The target is a bacterial transglutaminase-like domain-containing protein, or possibly one domain of it. Its site is a mostly helical surface, approached here by a 126-residue nanobody. All structures and binding outcomes below are computed, not measured.

Target sequence: MENELKQTFYCDHGHPDIQAVARSLKAGETDPVAIAKLTFYYVRERFPFGFDLYQRKASETLKQGYGVCWNKSLLLVALLRCNQIPAQFGSIPVRRSFVKPAIGAWYWLANNPFYHCLVHAYLNHRWTIMDVTLDKRTYEAFFLPWGVEWGIDWNGVDDVHLYTESVVGPSVTHPDIDAAINKKMGNTELPKCLAAIGNSYMNRQMWKRAEASATAYAQR

Starting nanobody: EVQLVESGGGLVQAGGSLRLFCAASGFTFDDYITAWLRQAPGKRREWVADIFVLPPPRYADSVKDRFTISRDNAKNTVSLQMNSLKPEDTAIYFCARAKSNDDFGYGLSEDDFDYWGQGTQVTVSS

The two are predicted to dock like this:
């Protein structure tokens, strides 16, 4: 378990801000499942889905305040490890149509299969899969209309997957987190400045639509 | 004895600014979400903004980009800077706390808060 608790260059859980958040999420709690559940919901809900670069430290995502699967999964791993819960950064191959609800016609620019990131955490003497990618607002705005069943909430026992018929292979773990991030889990990426421009545009469009859906939900 | 005490309310012209303060005592401040809620006349309390031990804060869509919540851990205070005030912002503003829970999302309701301040009146004239 030492390898699944260690700090790395990107999984920088020695950073004072990561440690401060991890301490507050624990808040005297002794049950690892309770700590993990609070940590899962903190990352899922307080970091809205938003496109950002692969090569980000966990502390940088914390400061940014949003992220996608690789950013949010890494932040979750860092927070869990800081509270002595063994955690692994992982990925699962999905059809690129998986991202179509969020980015529309731009989805054909994604590699196929796309390597979606998630977390394996050691709880109750087994490895539990957690997926923190979609905050509830983004899920309701972009994925729920497709009839995709909810699998994004976690009951503290079962695996949490980003549901879907889009999964085309098993989840795998990345023992060398930094190597996985540096090779982008095998995904393609535009040069950084072009990616930053595209991310900014897509985020603006996506957040506008998510706001509209949240307004409709609040009126119910 | 948990206490939350609001201050800084008052009367202001539309387009003006106010800063509200919430002084917290009697609990481990860092372990809780602290939020501002408001209640307009004849309406239910609505969530306005909240903050955990560190950023990022969250905001209701109606106040986003106009209001800024912040915390001062040395003083155990949370503040709400309210800019570009509109008549529809007229309400009693309450400071409240919630334990971190299973839904850190926008689904926080008034039932999630276990302690409340007395409220401070904000009135925005046209």
């Amino acid at each position: 378990m030492e390898n699944e608790l260690k700090q790395t260059f990107y999984c920088d859980h020695g950073h004072p801000d990561i440690q401060a958040v991890a301490r507050s999420l624990k808040a005297g709690e002794t049950d690892p499942v309770a700590i993990a559940k609070l940590t899962f919901y903190y990352v899922r809900e307080r970091f809205p889905f938003g496109f950002d670069l692969y090569q980000r430290k966990a502390s940088e995502t914390l400061k940014q305040g949003y992220g996608v699967c690789w950013n949010k999964s890494l932040l979750l791993v860092a927070l869990l490890r800081c509270n002595q819960i063994p955690a692994q950064f992982g990925s699962i191959p999905v059809r690129r149509s998986f991202v179509k609800p969020a980015i529309g016609a731009w989805y054909w620019l994604a590699n196929n299969p796309f390597y979606h990131c998630l977390v394996h955490a050691y709880l109750n003497h087994r490895w539990t899969i957690m997926d923190v990618t979609l905050d509830k607002r983004t899920y309701e705005a972009f994925f729920l209309p497709w009839g995709v069943e909810w699998g994004i909430d976690w009951n503290g026992v079962d695996d949490v997957h980003l549901y879907t018929e889009s999964v085309v292979g098993p989840s795998v773990t990345h023992p060398d987190i930094d190597a996985a991030i540096n090779k982008k889990m095998g995904n393609t990426e535009l040069p950084k400045c072009l990616a930053a421009i595209g991310n900014s545009y897509m985020n603006r469009q996506m957040w506008k639509r998510a706001e509209a859906s949240a307004t409709a939900y609040a009126q119910r | 004895e948990v206490q939350l005490v609001e201050s800084g309310g008052g009367l202001v012209q539309a387009g003006g600014s106010l800063r509200l303060f919430c002084a917290a005592s009697g609990f481990t401040f860092d372990d809780y979400i602290t939020a501002w809620l408001r209640q307009a006349p004849g309406k239910r309390r609505e969530w306005v903004a909240d903050i955990f031990v560190l950023p990022p804060p969250r905001y209701a869509d109606s106040v986003k980009d106009r209001f800024t919540i912040s915390r001062d851990n040395a003083k155990n205070t949370v503040s709400l800077q309210m800019n570009s005030l509109k008549p529809e912002d007229t309400a009693i503003y309450f400071c409240a706390r919630a334990k971190s829970n299973d839904d850190f999302g926008y689904g926080l309701s008034e039932d999630d808060f276990d302690y409340w301040g007395q409220g401070t009146q904000v009135t925005v004239s046209s």

Numbering runs sequentially along each chain, without an antibody scheme. The site combines a hydrophobic patch (Val21, Leu25, Leu38, Tyr41, Tyr42) with charged residues, including Arg46, Arg137 and Glu211. Each mutant is made from, and compared with, the best design so far, called the incumbent.

## L54A

The binder's Leu54, in CDR2, rests against target Asp17 and Val21. Is L54A likely to reinforce the interaction?

Prediction: No, it likely undermines it. The mutant has no reliable bound model. Alanine is probably too short to cover Val21 as leucine does.

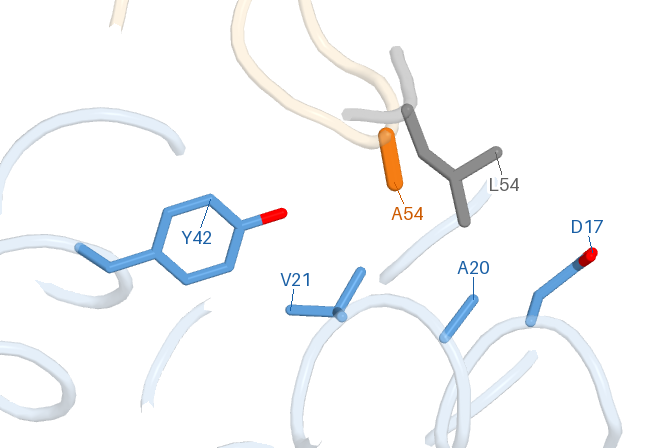
L54A near target Asp17, Val21 and Tyr42, with the old side chain gray, the new one orange and target residues blue. Here and below, any dashes link polar atoms that lie close in one sampled model; some don't hold up in repeat predictions, and the text doesn't count them.

## L54H

Histidine now replaces the same leucine beside target Asp17 and Val21. Would swapping the incumbent for L54H improve our hit?

Prediction: No, a setback. Again, no binding arrangement can be trusted. Histidine supplies bulk, but its flat, polar ring may be a poor substitute for a branched hydrocarbon.

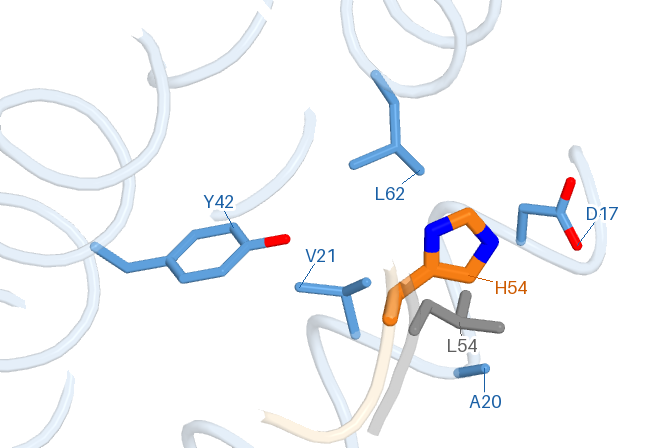
L54H with target Asp17, Val21, Tyr42 and Leu62.

## G105A

Gly105, in the binder's CDR3, grazes target Glu45. Is G105A tolerated without loss of affinity?

Prediction: No, affinity is expected to fall. The mutant cannot be placed with confidence. The added methyl group may crowd the interface, or the loop may need a backbone shape that favors glycine.

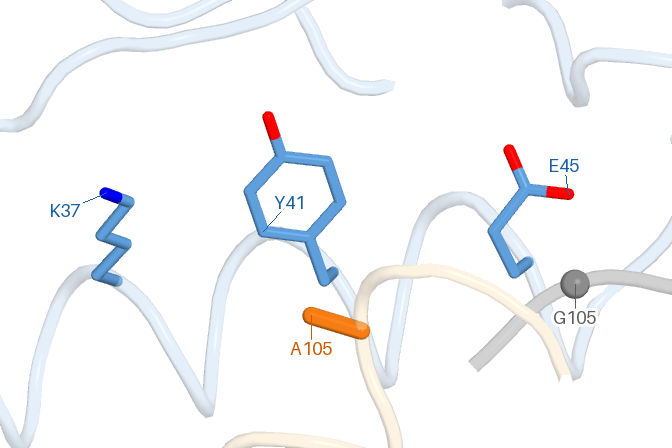
G105A laid onto the incumbent's pose, near target Lys37, Tyr41 and Glu45.

## S100P

The binder's Ser100, also in CDR3, only just reaches target Leu38. Is S100P likely to reinforce the interaction?

Prediction: Yes, likely by a wide margin. Pro100 now sits against Leu38. Its ring offers nonpolar surface and may also steady the loop. S100P is carried forward in the new incumbent.

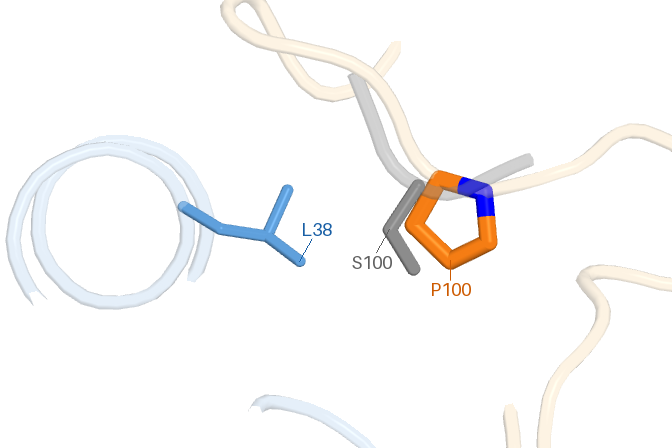
S100P beside target Leu38.

## P56N

Pro56, in the binder's CDR2, lies against target Phe47 and Gly65. Would adopting P56N improve our hit?

Prediction: No, it is a roughly lateral change. Asn56 contacts target Arg46 instead and makes a backbone hydrogen bond to it. The gains and losses plausibly cancel, and proline stays.

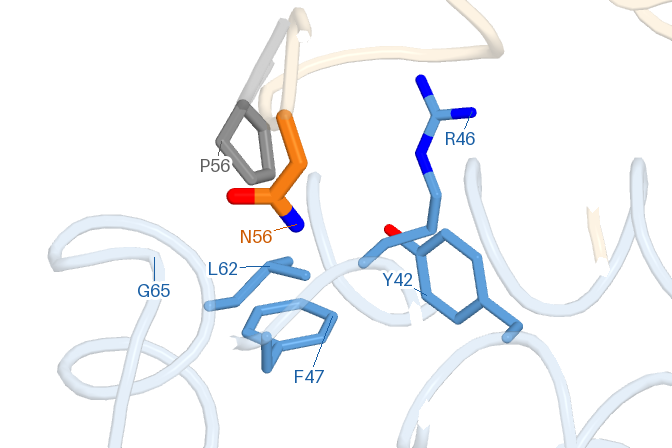
P56N with target Arg46, Phe47 and Gly65.

## I33D

The binder's Ile33, in CDR1, brushes target Arg46. Is I33D tolerated without loss of affinity?

Prediction: No, modelled affinity drops sharply, and no convincing complex emerges. An acid near arginine looks attractive, but isoleucine may support the binder's own loops in a place where a charge is costly. Its slight target contact cannot explain the loss.

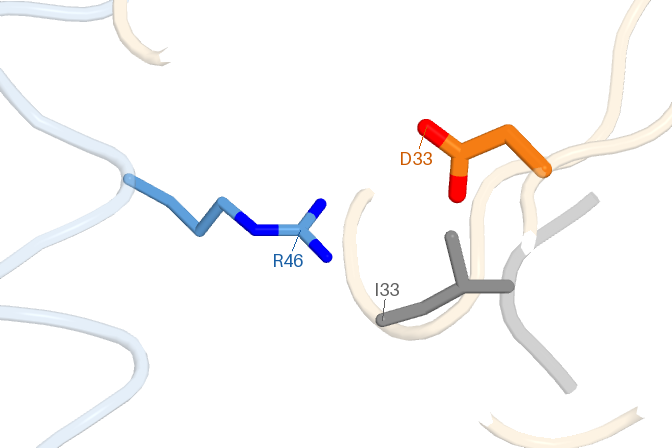
I33D beside target Arg46.

## D31I

Asp31, in the binder's CDR1, touches Ala27 in a target loop. Is D31I likely to reinforce the interaction?

Prediction: No, it likely weakens it. Ile31 still touches Ala27, so the contacts leave the result unexplained. The position may be exposed enough to prefer a polar side chain.

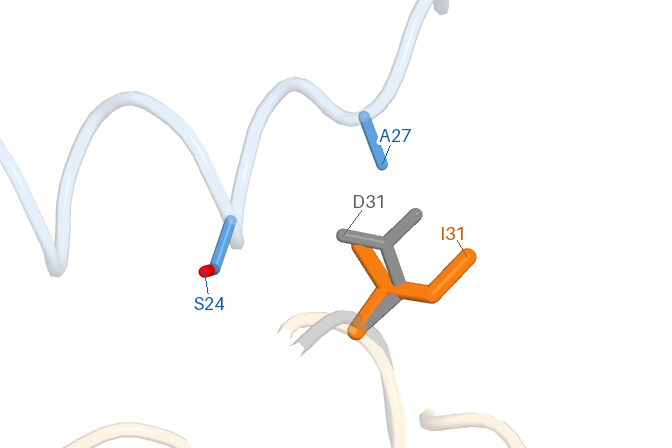
D31I with target Ser24 and Ala27.

## L54D

Back in CDR2, the binder's Leu54 meets target Asp17 and Val21. Would trading the incumbent for L54D give a better hit?

Prediction: No, a step backward. Asp54 keeps both neighbors but brings its negative charge close to that of Asp17. Repulsion probably compounds the loss of leucine's hydrophobic bulk, a loss shared by the alanine and histidine mutants.

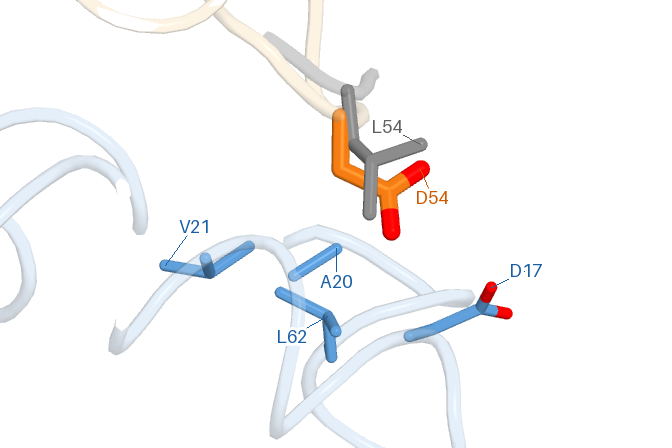
L54D with target Asp17, Ala20, Val21 and Leu62.

## D31W

Tryptophan replaces the binder's Asp31, the neighbor of target Ala27. Is D31W tolerated without loss of affinity?

Prediction: No, much of the computed affinity is lost. The binder shifts, and Trp31 meets target Ser24 and Leu38. Binder Leu54 gains contact with target Leu25 and Tyr42, as does binder Pro55 with target Val21. However, binder Asp30 loses its backbone hydrogen bond to Ser24, and binder Phe52 leaves Ser24 and Leu25. The large ring seems to displace more valuable contacts than it creates.

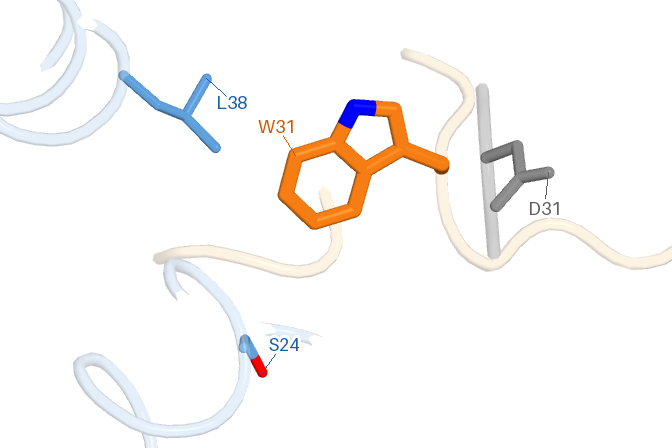
D31W near target Ser24 and Leu38, with the old binder laid onto the new pose.

## F52H

Phe52, in the binder's CDR2, nestles among target Ser24, Leu25 and Tyr42. Is F52H likely to reinforce the interaction?

Prediction: No, it likely undermines it severely. No dependable bound structure results. The smaller, more polar ring presumably suits this hydrophobic patch poorly.

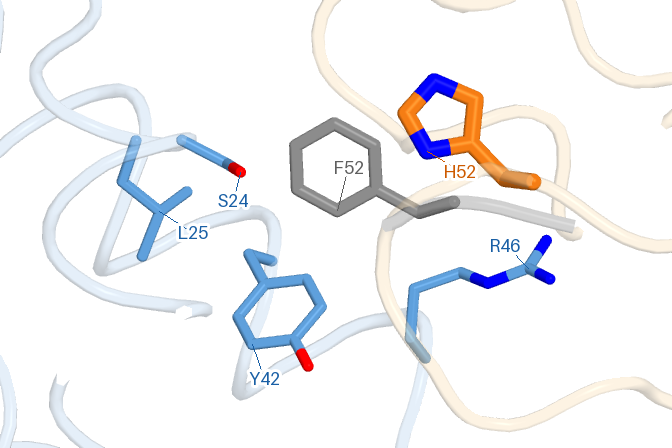
F52H with target Ser24, Leu25, Tyr42 and Arg46.

## P55G

The binder's Pro55, in CDR2, makes only glancing contact with target Leu62. Would switching to P55G improve our hit?

Prediction: Yes, a large improvement. Gly55 merely skims target Tyr42, Phe47 and Leu62, but binder Leu54 gains a backbone hydrogen bond to Tyr42. Removing the ring probably gives the loop room and freedom to settle against the target. P55G joins S100P in the incumbent.

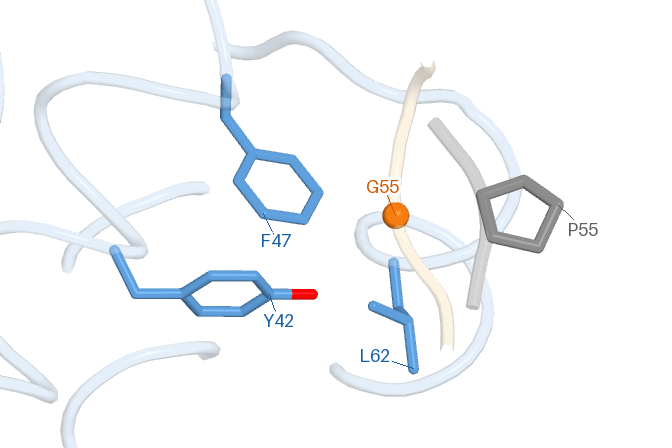
P55G with target Tyr42, Phe47 and Leu62.

## F52W

Tryptophan now replaces the binder's Phe52 against target Ser24, Leu25 and Tyr42. Is F52W tolerated without loss of affinity?

Prediction: No, expected affinity falls steeply, and the binder's placement becomes uncertain. Together with the histidine result, this suggests a space matched to phenylalanine in both size and hydrophobicity.

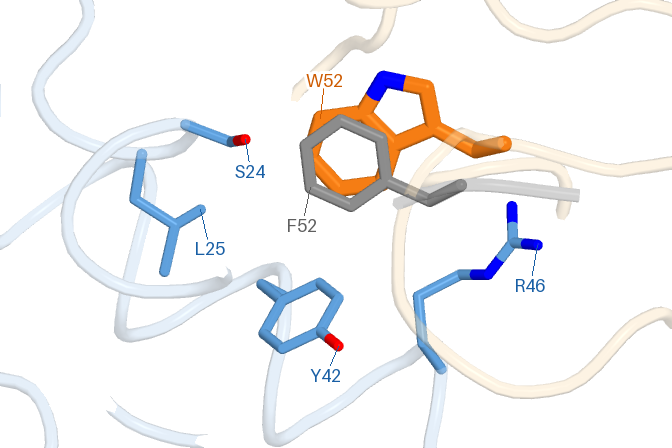
F52W with target Ser24, Leu25, Tyr42 and Arg46.

## D30T

Asp30, in the binder's CDR1, forms a backbone hydrogen bond with target Ser24. Is D30T likely to reinforce the interaction?

Prediction: No, it likely leaves it about as is. Thr30 keeps that bond and adds a hydrogen bond to target Arg23. Such a bond may gain little if water can serve either partner equally well. Aspartate stays.

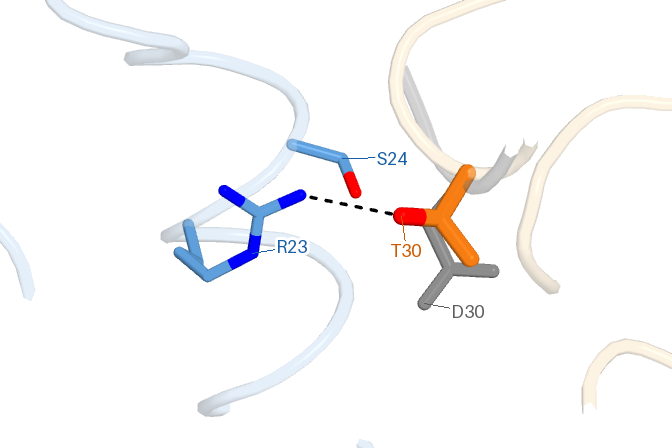
D30T with target Arg23 and Ser24.

## G55I

The binder's Gly55 lightly touches target Tyr42, Phe47 and Leu62. Would exchanging the incumbent for G55I improve our hit?

Prediction: No, a major setback, with no credible bound model. Although the neighbors are hydrophobic, both isoleucine and proline fare far worse than glycine. The turn probably needs flexibility or lacks room for a side chain.

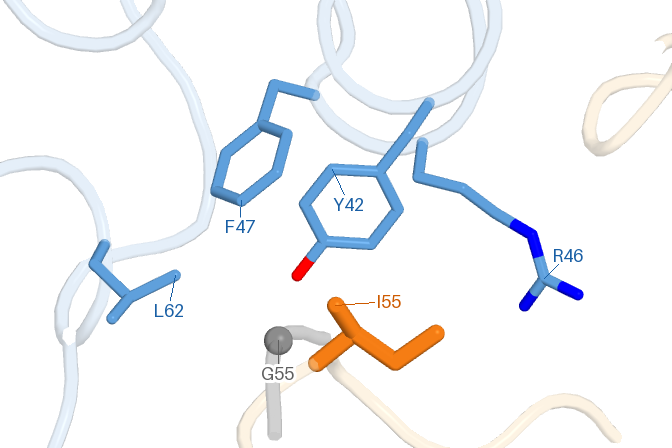
G55I with target Tyr42, Arg46, Phe47 and Leu62.

## F104D

Phe104, in the binder's CDR3, contacts target Leu25, Leu38, Tyr41, Tyr42 and Arg46. Is F104D tolerated without loss of affinity?

Prediction: Yes, and modelled affinity even improves. Asp104 gives up that packing and only grazes target Arg44, Glu45 and Lys136. Binder Pro100 moves from target Leu38 to Leu25, while binder Tyr106 gains a hydrogen bond to target Glu140. The benefit may come from a rearranged loop, perhaps helped by the two nearby positive charges, since aspartate's own contacts hardly explain it. F104D is kept.

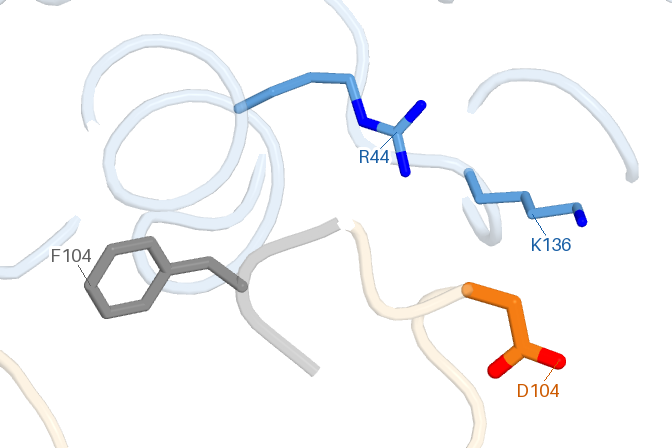
F104D near target Arg44 and Lys136, with the old binder laid onto the new pose.

## What the predictions favor

The best design combines P55G, S100P and F104D. It is predicted to bind far better than the starting nanobody, with a confidently modelled interface.

Final sequence: EVQLVESGGGLVQAGGSLRLFCAASGFTFDDYITAWLRQAPGKRREWVADIFVLGPPRYADSVKDRFTISRDNAKNTVSLQMNSLKPEDTAIYFCARAKPNDDDGYGLSEDDFDYWGQGTQVTVSS

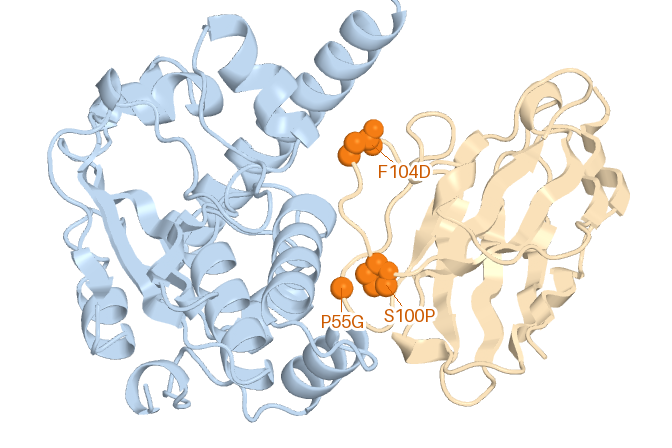
The final complex, with the target pale blue, the binder pale orange and side chains that differ from the start as orange spheres.

In the binder's CDR2, the predictions favor well-fitted hydrophobic side chains: Phe52 against target Leu25 and Tyr42, and Leu54 against target Val21. Glycine is preferred at 55, while 56 accepts proline or asparagine. In CDR3 they favor Pro100 and Gly105, along with Asp104, which is tested only with Gly55 and Pro100 present. In CDR1 they favor keeping polar Asp31 and hydrophobic Ile33, with aspartate or threonine at 30.

Modelled salt bridges link binder Asp50, Asp61 and Lys64 to target Arg46, Arg137 and Glu211, respectively, though no mutant tests their worth.

On the binder, the predictions discourage a larger or more polar ring at 52, small or polar residues at 54, hydrophobic bulk at 31, an acid at 33, and side chains in place of the glycines at 55 and 105.